Design review of an antibody Fv against a TfoX N-terminal domain protein

A loop phenylalanine stands out at this site on a TfoX N-terminal domain-containing protein from Euryarchaeota. It shares the surface with the target's N-terminus and a second loop bearing histidine, arginine and lysine. All structures and binding outcomes here are computer predictions based on a modelled interface, not measurements.

Target sequence: MPFYTETESQQVREKFEEIVLPWPEVTKKKMFGSPTYSARGTIFAMLVNGGIILSQLDEAQKAALLSGTDAEYFVAHGRVIKKWVLIRIQDTGEVERFIPFIEASYHRAMK

Starting Fv: VH: QVKLVQSGAEVKKPGASVKVSCKASGYTITDYLTAWVRQAPGQGLEWIGEIILVPDFPNYAQKFQGRATMTADTSTSTVYMELSSLRSEDTAVYYCARSLDDYFVPDVWGQGTTVTVSS VL: DIQMTQSPSSLSASVGDRVTITCQASQDISKYLNWYQQKPGKAPKLLIYYADKLQSGVPSRFSGSGSGTDYTFTISSLQPEDIATYYCQQDKGKSVTFGGGTKVEIK

Predicted complex (target, then binder):
């Protein structure tokens, strides 16, 4: 199964892109079949079915998400990717809840 | 189009190290998983490990943990596998392979590099 | 590690025959199983991934099936160019493992 499908995740993707594509120096590509977003060539987010991966959070930000929400490290085929935190998104309204973390990941990618 | 070209054959003595290169063309190596697999003469396929470059995430088979090191140079589109403390049973053909677009499954393979370890 | 038991180790069949190769995993691998063909002196070639998905450009006479621990690879009508060794490979676990291989020959 691919990590991302339009049939499941199109609405979340459209909401996410509405927020981040206007940001300076954001580019989009596919990686492992998933929409992937970079700022100045550094990946800061990736979409998967069921949520958003943030790749540029510092340890305090990761700890805040992991302890305060149902976020977790991303797992693929039994491989835990500790640099990637998956935030759970049930519907498009939840994307706005996580804007501060999405911005933090983007801002760190811009540095 | 998509192609992996590996470095040439190596002859090594026990205790030495070998570093095999895998030069990619037709794609961006940071977008895919690269696996390393070996095959001793007359034997089956043995997975050594794999690497995802963004994030930098190497994953080695337990047997090779501590002896194998996978690295890359994105400016030359090249992935490397180094194996240290060589022994005669490390004699094999060593392959690199790029994953599918959507799966972590090796699909595009290099031509193989023969490493011979003899006293 | 997840052990893969591949059977038979070799077989000989006539052109046009149906050929069946099996792999059994030591634990559930949830269809994370791939099939490769390797001809002498060549790198392996991916034929089937995720138990039953045919890779692009692979002839439809090749197929895979199975779930849980038991998986099957089938060549519906063996052709002369199918002489090769076939390997199953699981990628469910943290470590990847291959089956022992099946050498297929023409009678």
């Amino acid at each position: 199964m691919p990590f991302y499908t339009e049939t499941e995740s199109q609405q979340v993707r459209e909401k996410f892109e509405e927020i981040v594509l206007p940001w300076p120096e954001v580019t989009k590509k596919k990686m492992f079949g998933s929409p992937t977003y970079s700022a100045r060539g550094t990946i800061f987010a990736m979409l998967v079915n069921g949520g958003i991966i943030l790749s540029q959070l510092d340890e305090a930000q990761k700890a805040a998400l992991l302890s305060g929400t149902d976020a977790e490290y991303f797992v693929a085929h039994g491989r835990v990717i500790k640099k990637w935190v998956l935030i759970r998104i049930q519907d498009t309204g939840e994307v706005e809840r996580f804007i501060p973390f999405i911005e933090a990941s983007y801002h760190r990618a811009m540095k | 189009q998509v192609k992996l070209v590996q470095s040439g054959a190596e002859v090594k003595k026990p205790g030495a190290s070998v570093k095999v290169s895998c030069k990619a063309s037709g794609y961006t190596i940071t977008d895919y998983l690269t696996a390393w697999v070996r095959q001793a003469p007359g034997q089956g396929l043995e997975w050594i490990g794999e690497i995802i470059l963004v994030p930098d995430f190497p994953n080695y088979a337990q047997k090779f943990q501590g002896r194998a090191t996978m690295t890359a140079d994105t400016s030359t589109s090249t992935v490397y596998m180094e194996l240290s403390s060589l022994r005669s049973e490390d004699t094999a053909v060593y392959y690199c392979a790029r994953s599918l677009d959507d799966y972590f499954v090796p699909d595009v393979w290099g031509q193989g590099t023969t490493v011979t370890v003899s006293s | 590690d997840i052990q893969m038991t591949q059977s038979p180790s070799s077989l000989s069949a006539s052109v046009g025959d149906r050929v069946t190769i099996t792999c059994q995993a030591s634990q559930d691998i949830s269809k994370y199983l791939n099939w490769y063909q390797q001809k002498p002196g060549k790198a392996p070639k991916l034929l089937i991934y995720y138990a039953d998905k045919l890779q692009s450009g692979v002839p439809s006479r090749f197929s895979g099936s199975g779930s849980g621990t038991d998986y099957t690879f089938t060549i519906s009508s063996l052709q002369p160019e199918d002489i090769a060794t076939y390997y199953c490979q699981q990628d469910k676990g943290k470590s990847v493992t291959f089956g022992g291989g099946t050498k297929v020959e023409i009678k």

Binder residues are marked HC (heavy chain) or LC (light chain), and numbering runs sequentially along each chain. At the start, HC I52 and HC F104 lie against target F32, while HC D31 and HC E50 pair with target K29 and R79, respectively. Each step is compared with the parent sequence, the best design up to that point.

Step 1 combines HC E50Q, HC D101R and LC K94I. HC E50 forms a salt bridge with target R79, HC D101 shares a backbone hydrogen bond with target G33, and LC K94 grazes target H77 and R79. The set is predicted to be strongly deleterious and is dropped. No reliable complex emerges, but removing acids and adding arginine near a basic site is a plausible cause.

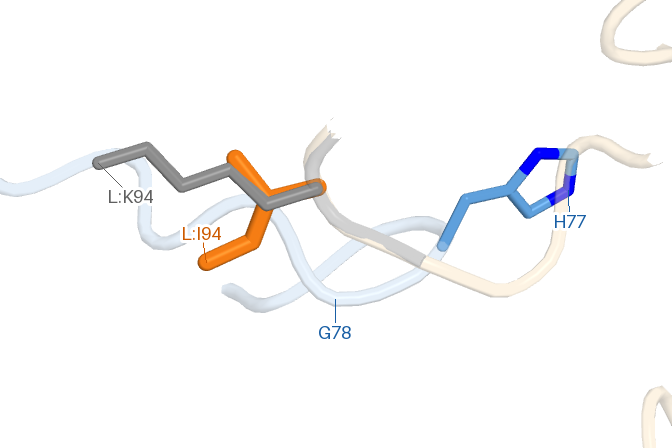
LC K94I overlaid on the parent's pose near target H77 and G78, with the old side chain gray, the new one orange and target residues blue. Dashes in these pictures mark polar contacts in a single prediction; only those that persist from model to model count as bonds in the text.

Step 2 makes HC D102N in CDR-H3, where the aspartate hydrogen-bonds to the backbone of target G33. Predicted to be strongly beneficial, this mutation enters the parent sequence. The asparagine rests against target P2 and G33, pairs its main chain with those of target F3 and F32, and hydrogen-bonds to the backbone of target Y4 and G33. A neutral amide, able to donate as well as accept hydrogen bonds, probably suits this exposed backbone better than a carboxylate. Among other shifts, HC E50 trades its salt bridge for a hydrogen bond to target H77, and HC D101 loses its bond to target G33.

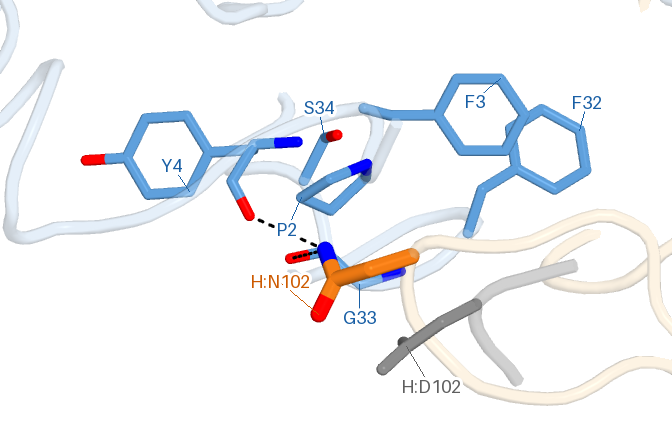
HC D102N with target P2, F3, Y4, F32, G33 and S34.

Step 3 introduces HC L33P, HC F57P and LC G93P. HC F57 lies against target R79 and I81, HC L33 brushes target F32 and H77, and LC G93 just reaches target H77. The predicted effect is severely deleterious, so the parent stands. The model cannot place this variant with confidence. The prolines may distort the loops, and an aromatic contact is removed, but these effects cannot be separated.

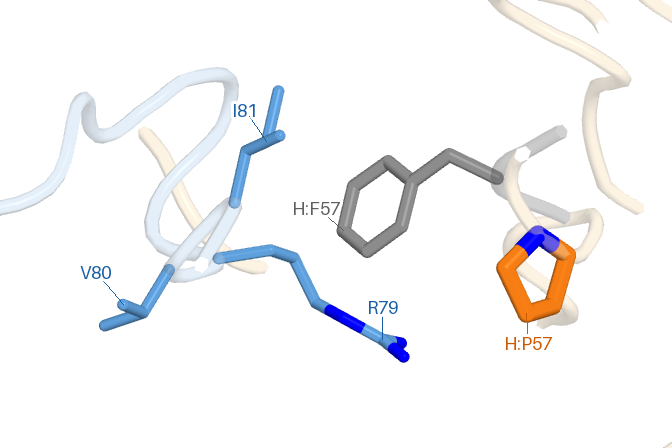
HC F57P overlaid on the parent's pose beside target R79, V80 and I81.

Step 4 brings together HC P55A, HC Y103D and LC K92H. HC P55 contacts target W84, HC Y103 covers target M1 and P2, and LC K92 skims target H77 and G78. This combination is predicted to be beneficial, and all three mutations are carried forward. HC D103 now hydrogen-bonds to target H77, while HC A55 and LC H92 keep their predecessors' contacts. HC E50 regains its salt bridge with target R79 and HC L33 settles against target F32, though some hydrogen bonds gained in step 2 disappear. A more negative binder may complement the basic loop, but no single mutation can take the credit.

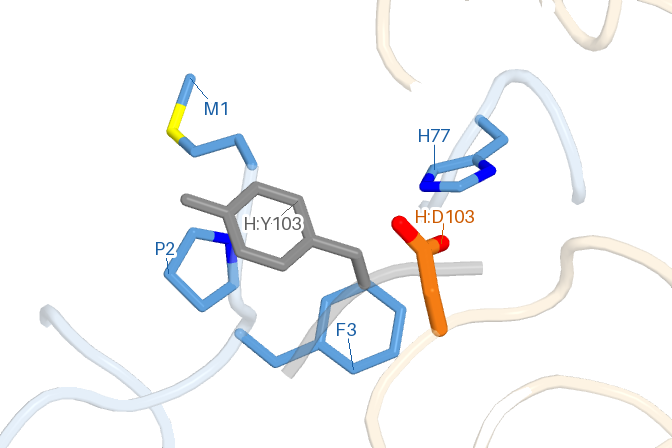
HC Y103D with target M1, P2, F3 and H77.

Step 5, LC Y50D, replaces a tyrosine resting on target M1. It is predicted to be highly deleterious and is not kept. There is no dependable pose to inspect, but a short, charged side chain is probably a poor substitute for a ring against methionine.

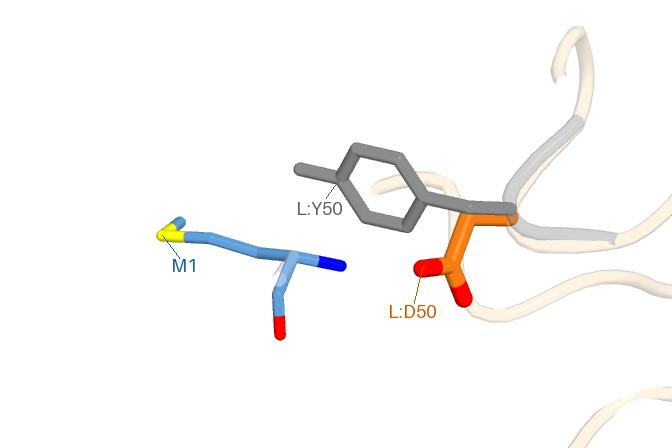
LC Y50D overlaid on the parent's pose near target M1.

Step 6 is HC Y32F, at a CDR-H1 residue in slight contact with target F32. Removing just the hydroxyl is predicted to be strongly deleterious, and the tyrosine stays. The binding mode becomes uncertain, which so slight a contact does not explain.

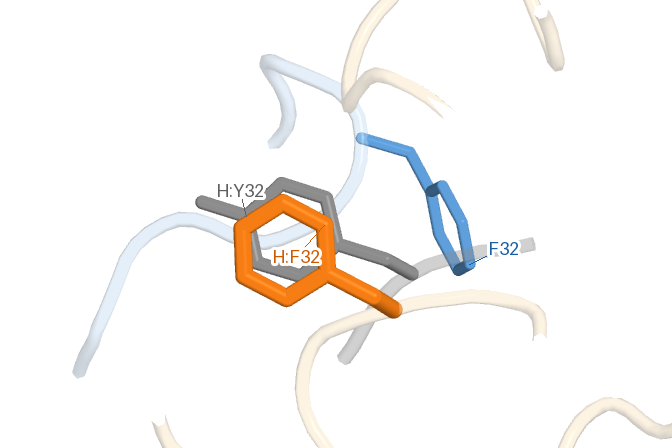
HC Y32F beside target F32.

In step 7, HC D31G removes a side chain that forms a salt bridge with target K29 and leans on target M31, both strand residues. The change is predicted to be sharply deleterious and is discarded. No convincing complex results, probably because glycine gives up the charge pair and loosens CDR-H1.

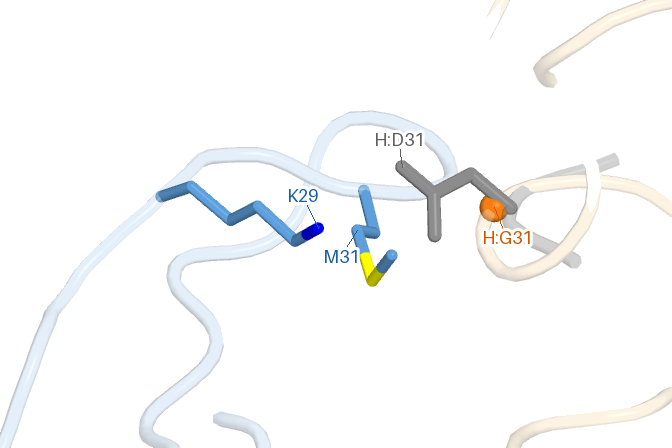
HC D31G with target K29 and M31.

Step 8 makes HC N59S, where the asparagine only grazes target R79. Serine is predicted to be strongly deleterious, leaving the parent unchanged. The variant has no reliable pose, and the parent's contacts offer no clear reason.

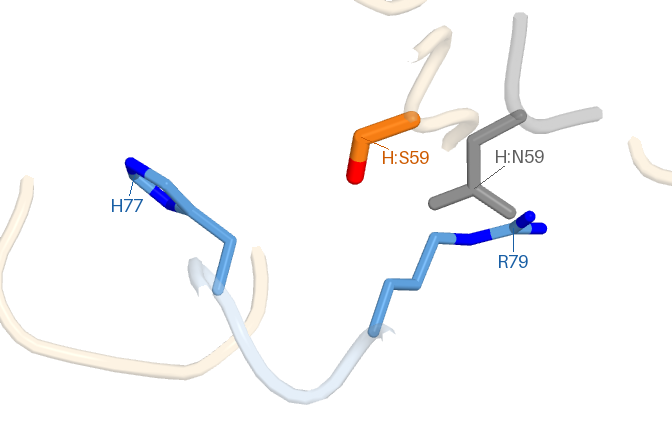
HC N59S with target H77 and R79.

Step 9 combines HC S99I, HC F104I and LC Y50H. HC S99 brushes target F32, HC F104 nestles among target F3, F32, A76, R79 and I81, and LC Y50 meets target M1. Together the mutations are predicted to be severely deleterious, and none is retained. The complex cannot be modelled confidently. Loss of the well-surrounded phenyl ring is a likely contributor, though it is not tested alone.

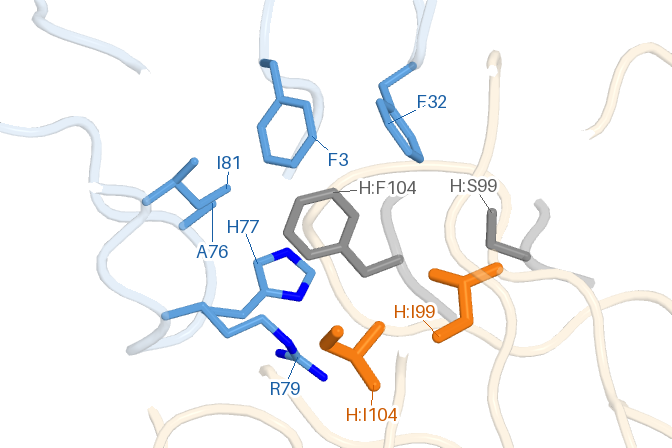
HC F104I and HC S99I overlaid on the parent's pose among target F3, F32, A76, H77, R79 and I81.

Step 10, LC Y32T, changes a CDR-L1 tyrosine that lies against target H77. The prediction is strongly deleterious, so the parent remains. No trustworthy pose is found; threonine is presumably too short to cover the histidine ring.

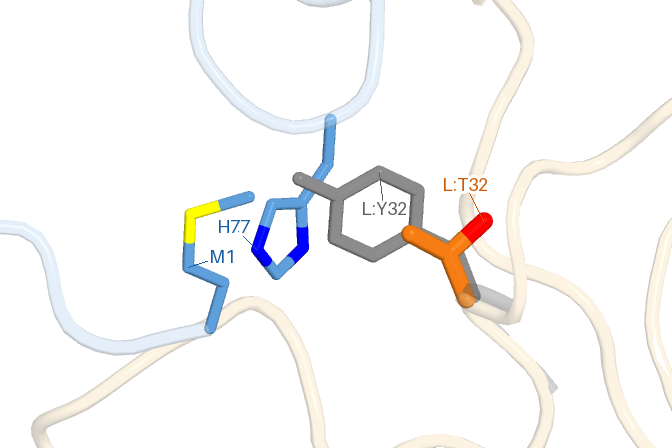
LC Y32T overlaid on the parent's pose with target M1 and H77.

Step 11 makes HC Y32S, HC D101G and HC F104Y. HC Y32 skims target F32, HC D101 now shares backbone hydrogen bonds with target F32 and G33, and HC F104 sits among target F3, F32, A76, R79 and I81. Predicted to be highly deleterious, the set is left behind. HC S32 still skims target F32, but HC G101 loses the backbone bonds and HC Y104 packs only against target F32 and H77. Added flexibility or the extra hydroxyl may unseat CDR-H3, and step 6 suggests that the HC Y32 mutation could also contribute.

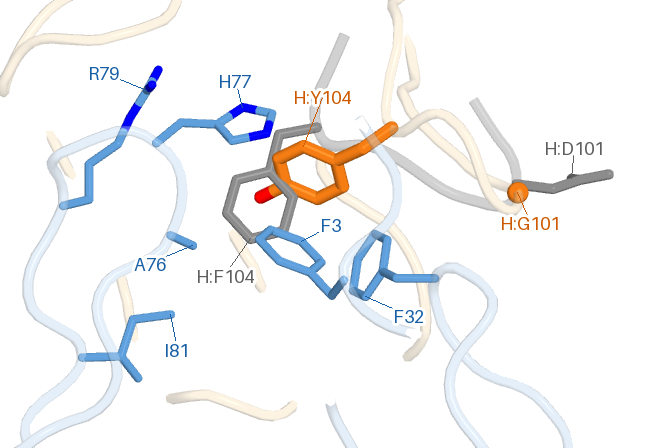
HC F104Y and HC D101G with target F3, F32, A76, H77, R79 and I81.

Step 12 is HC I52Y, at the CDR-H2 isoleucine that abuts target F32. Tyrosine here is predicted to be strongly deleterious and is not adopted. The model settles on no clear pose, perhaps because the larger ring crowds the target phenylalanine.

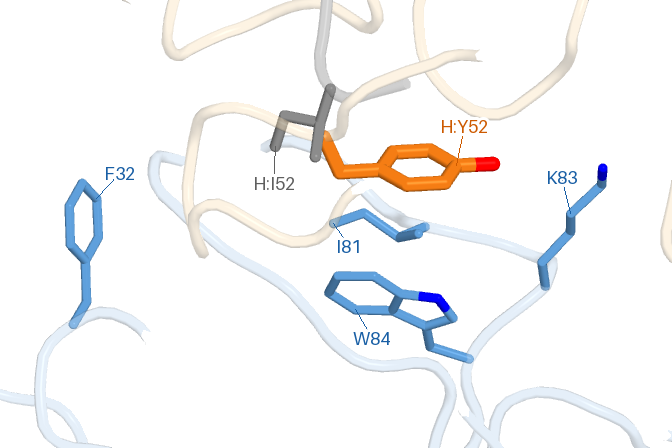
HC I52Y with target F32, I81, K83 and W84.

In step 13, LC H92I replaces a histidine in light contact with target H77 and G78. A large deleterious effect is predicted, and histidine stays. Isoleucine grazes only target H77, while packing is lost between HC D31 and target M31 and between HC D56 and target K83. These losses on the other chain suggest a shift in how the Fv sits.

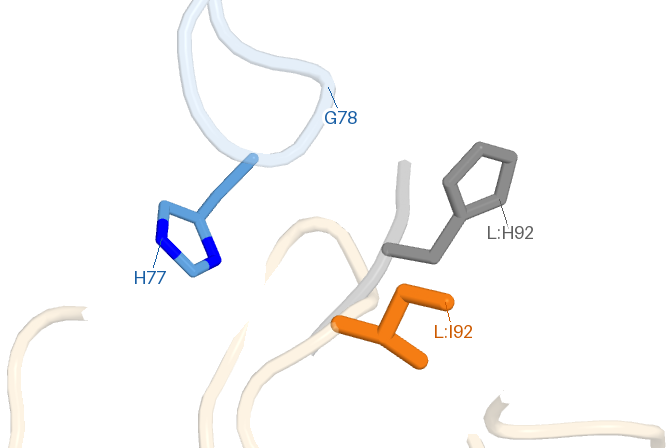
LC H92I with target H77 and G78.

Step 14 joins HC T30R, HC S99Q and LC D91G. HC T30 and HC S99 lightly touch target M31 and F32, respectively, while LC D91 hydrogen-bonds to target H77 and forms a salt bridge with target R79. The trio is predicted to be severely deleterious and is dropped. HC R30 remains marginal, HC Q99 has no stable contact, and LC G91 merely brushes target H77. HC I52 and HC F104 lose their packing on target F32, which HC V54 and HC D101 now meet. The missing acid may be to blame, although the heavy-chain mutations could also drive the rearrangement.

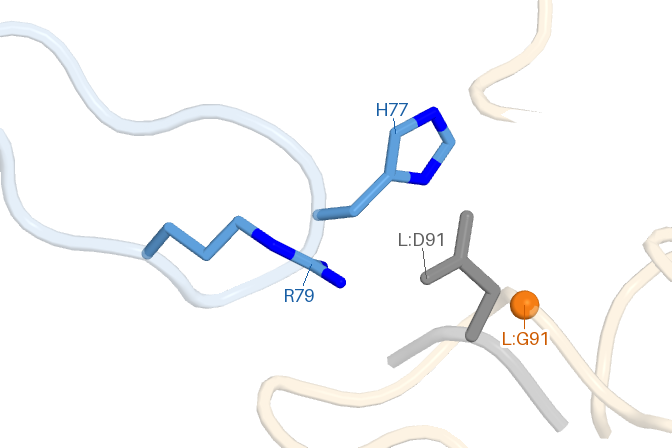
LC D91G with target H77 and R79.

Step 15 makes LC V96K, where the valine just reaches target R79. Lysine is predicted to be strongly deleterious, so valine is kept. The new side chain hydrogen-bonds to the backbone of target H77 but presses its positive charge against target R79, and HC D56 loses its salt bridge with target K83. Repulsion probably outweighs the added bond.

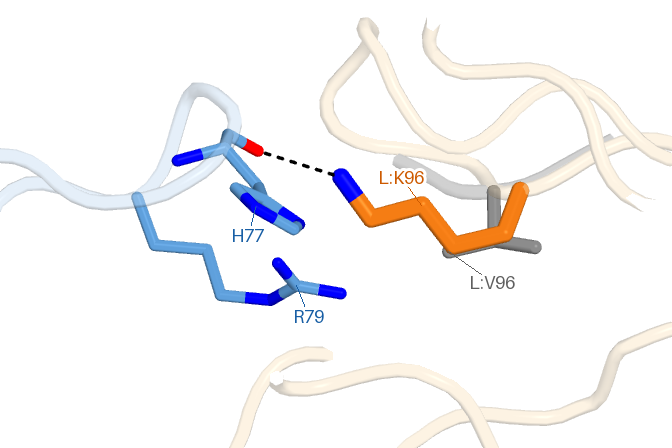
LC V96K with target H77 and R79.

Step 16, HC P58I, alters a CDR-H2 proline with no persistent target contact. The mutation is predicted to be beneficial and is carried forward. Isoleucine makes no steady contact either, and HC V54 loses its packing against target I43. The contacts do not explain the gain, though a change in loop conformation is possible.

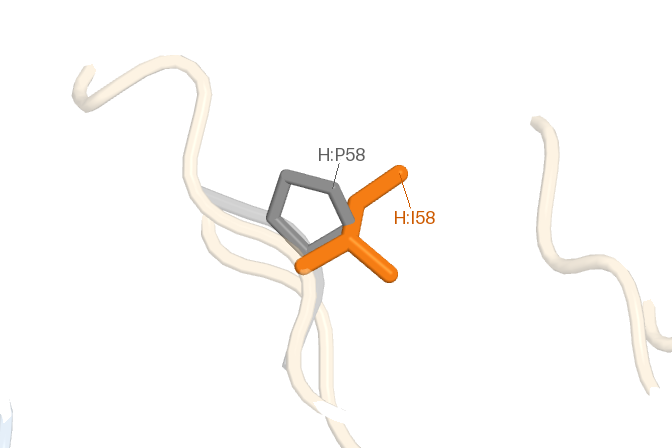
Close-up of HC P58I.

The best design overall carries HC P55A, HC P58I, HC D102N, HC Y103D and LC K92H. Its interface is modelled with confidence, and the mutations together are predicted to be strongly beneficial relative to the start.

Final Fv: VH: QVKLVQSGAEVKKPGASVKVSCKASGYTITDYLTAWVRQAPGQGLEWIGEIILVADFINYAQKFQGRATMTADTSTSTVYMELSSLRSEDTAVYYCARSLDNDFVPDVWGQGTTVTVSS VL: DIQMTQSPSSLSASVGDRVTITCQASQDISKYLNWYQQKPGKAPKLLIYYADKLQSGVPSRFSGSGSGTDYTFTISSLQPEDIATYYCQQDHGKSVTFGGGTKVEIK

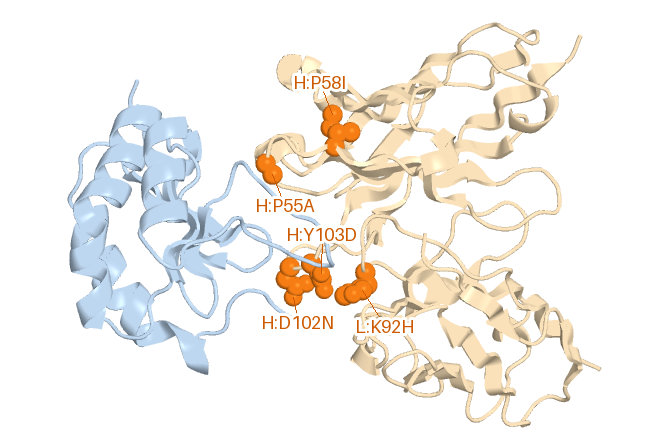
The whole final complex, with the target pale blue, the binder pale orange and side chains that differ from the start as orange spheres.

The predictions favor a hydrophobic cluster around target F32, with aliphatic side chains at HC L33 and HC I52 and a phenyl ring at HC F104. They also favor acids facing the basic and polar residues: HC D31 at target K29, HC E50 at target R79, HC D56 at target K83, and HC D103 and LC D91 at target H77. Aromatic rings complete the interface, with LC Y32 on target H77, LC Y50 on target M1, and HC F57 on target R79 and I81. A neutral amide is preferred over an acid at HC 102, although in the final model HC D101 makes the backbone bonds to target F32 and G33.

The same predictions argue against positive charge near target R79, a bulky ring at HC 52, and removal of the contacting acids or aromatics. Every variant that adds glycine or proline fares poorly, though most carry other mutations too. Even the lightly contacting HC Y32, HC N59 and LC H92 are favored over the replacements tried.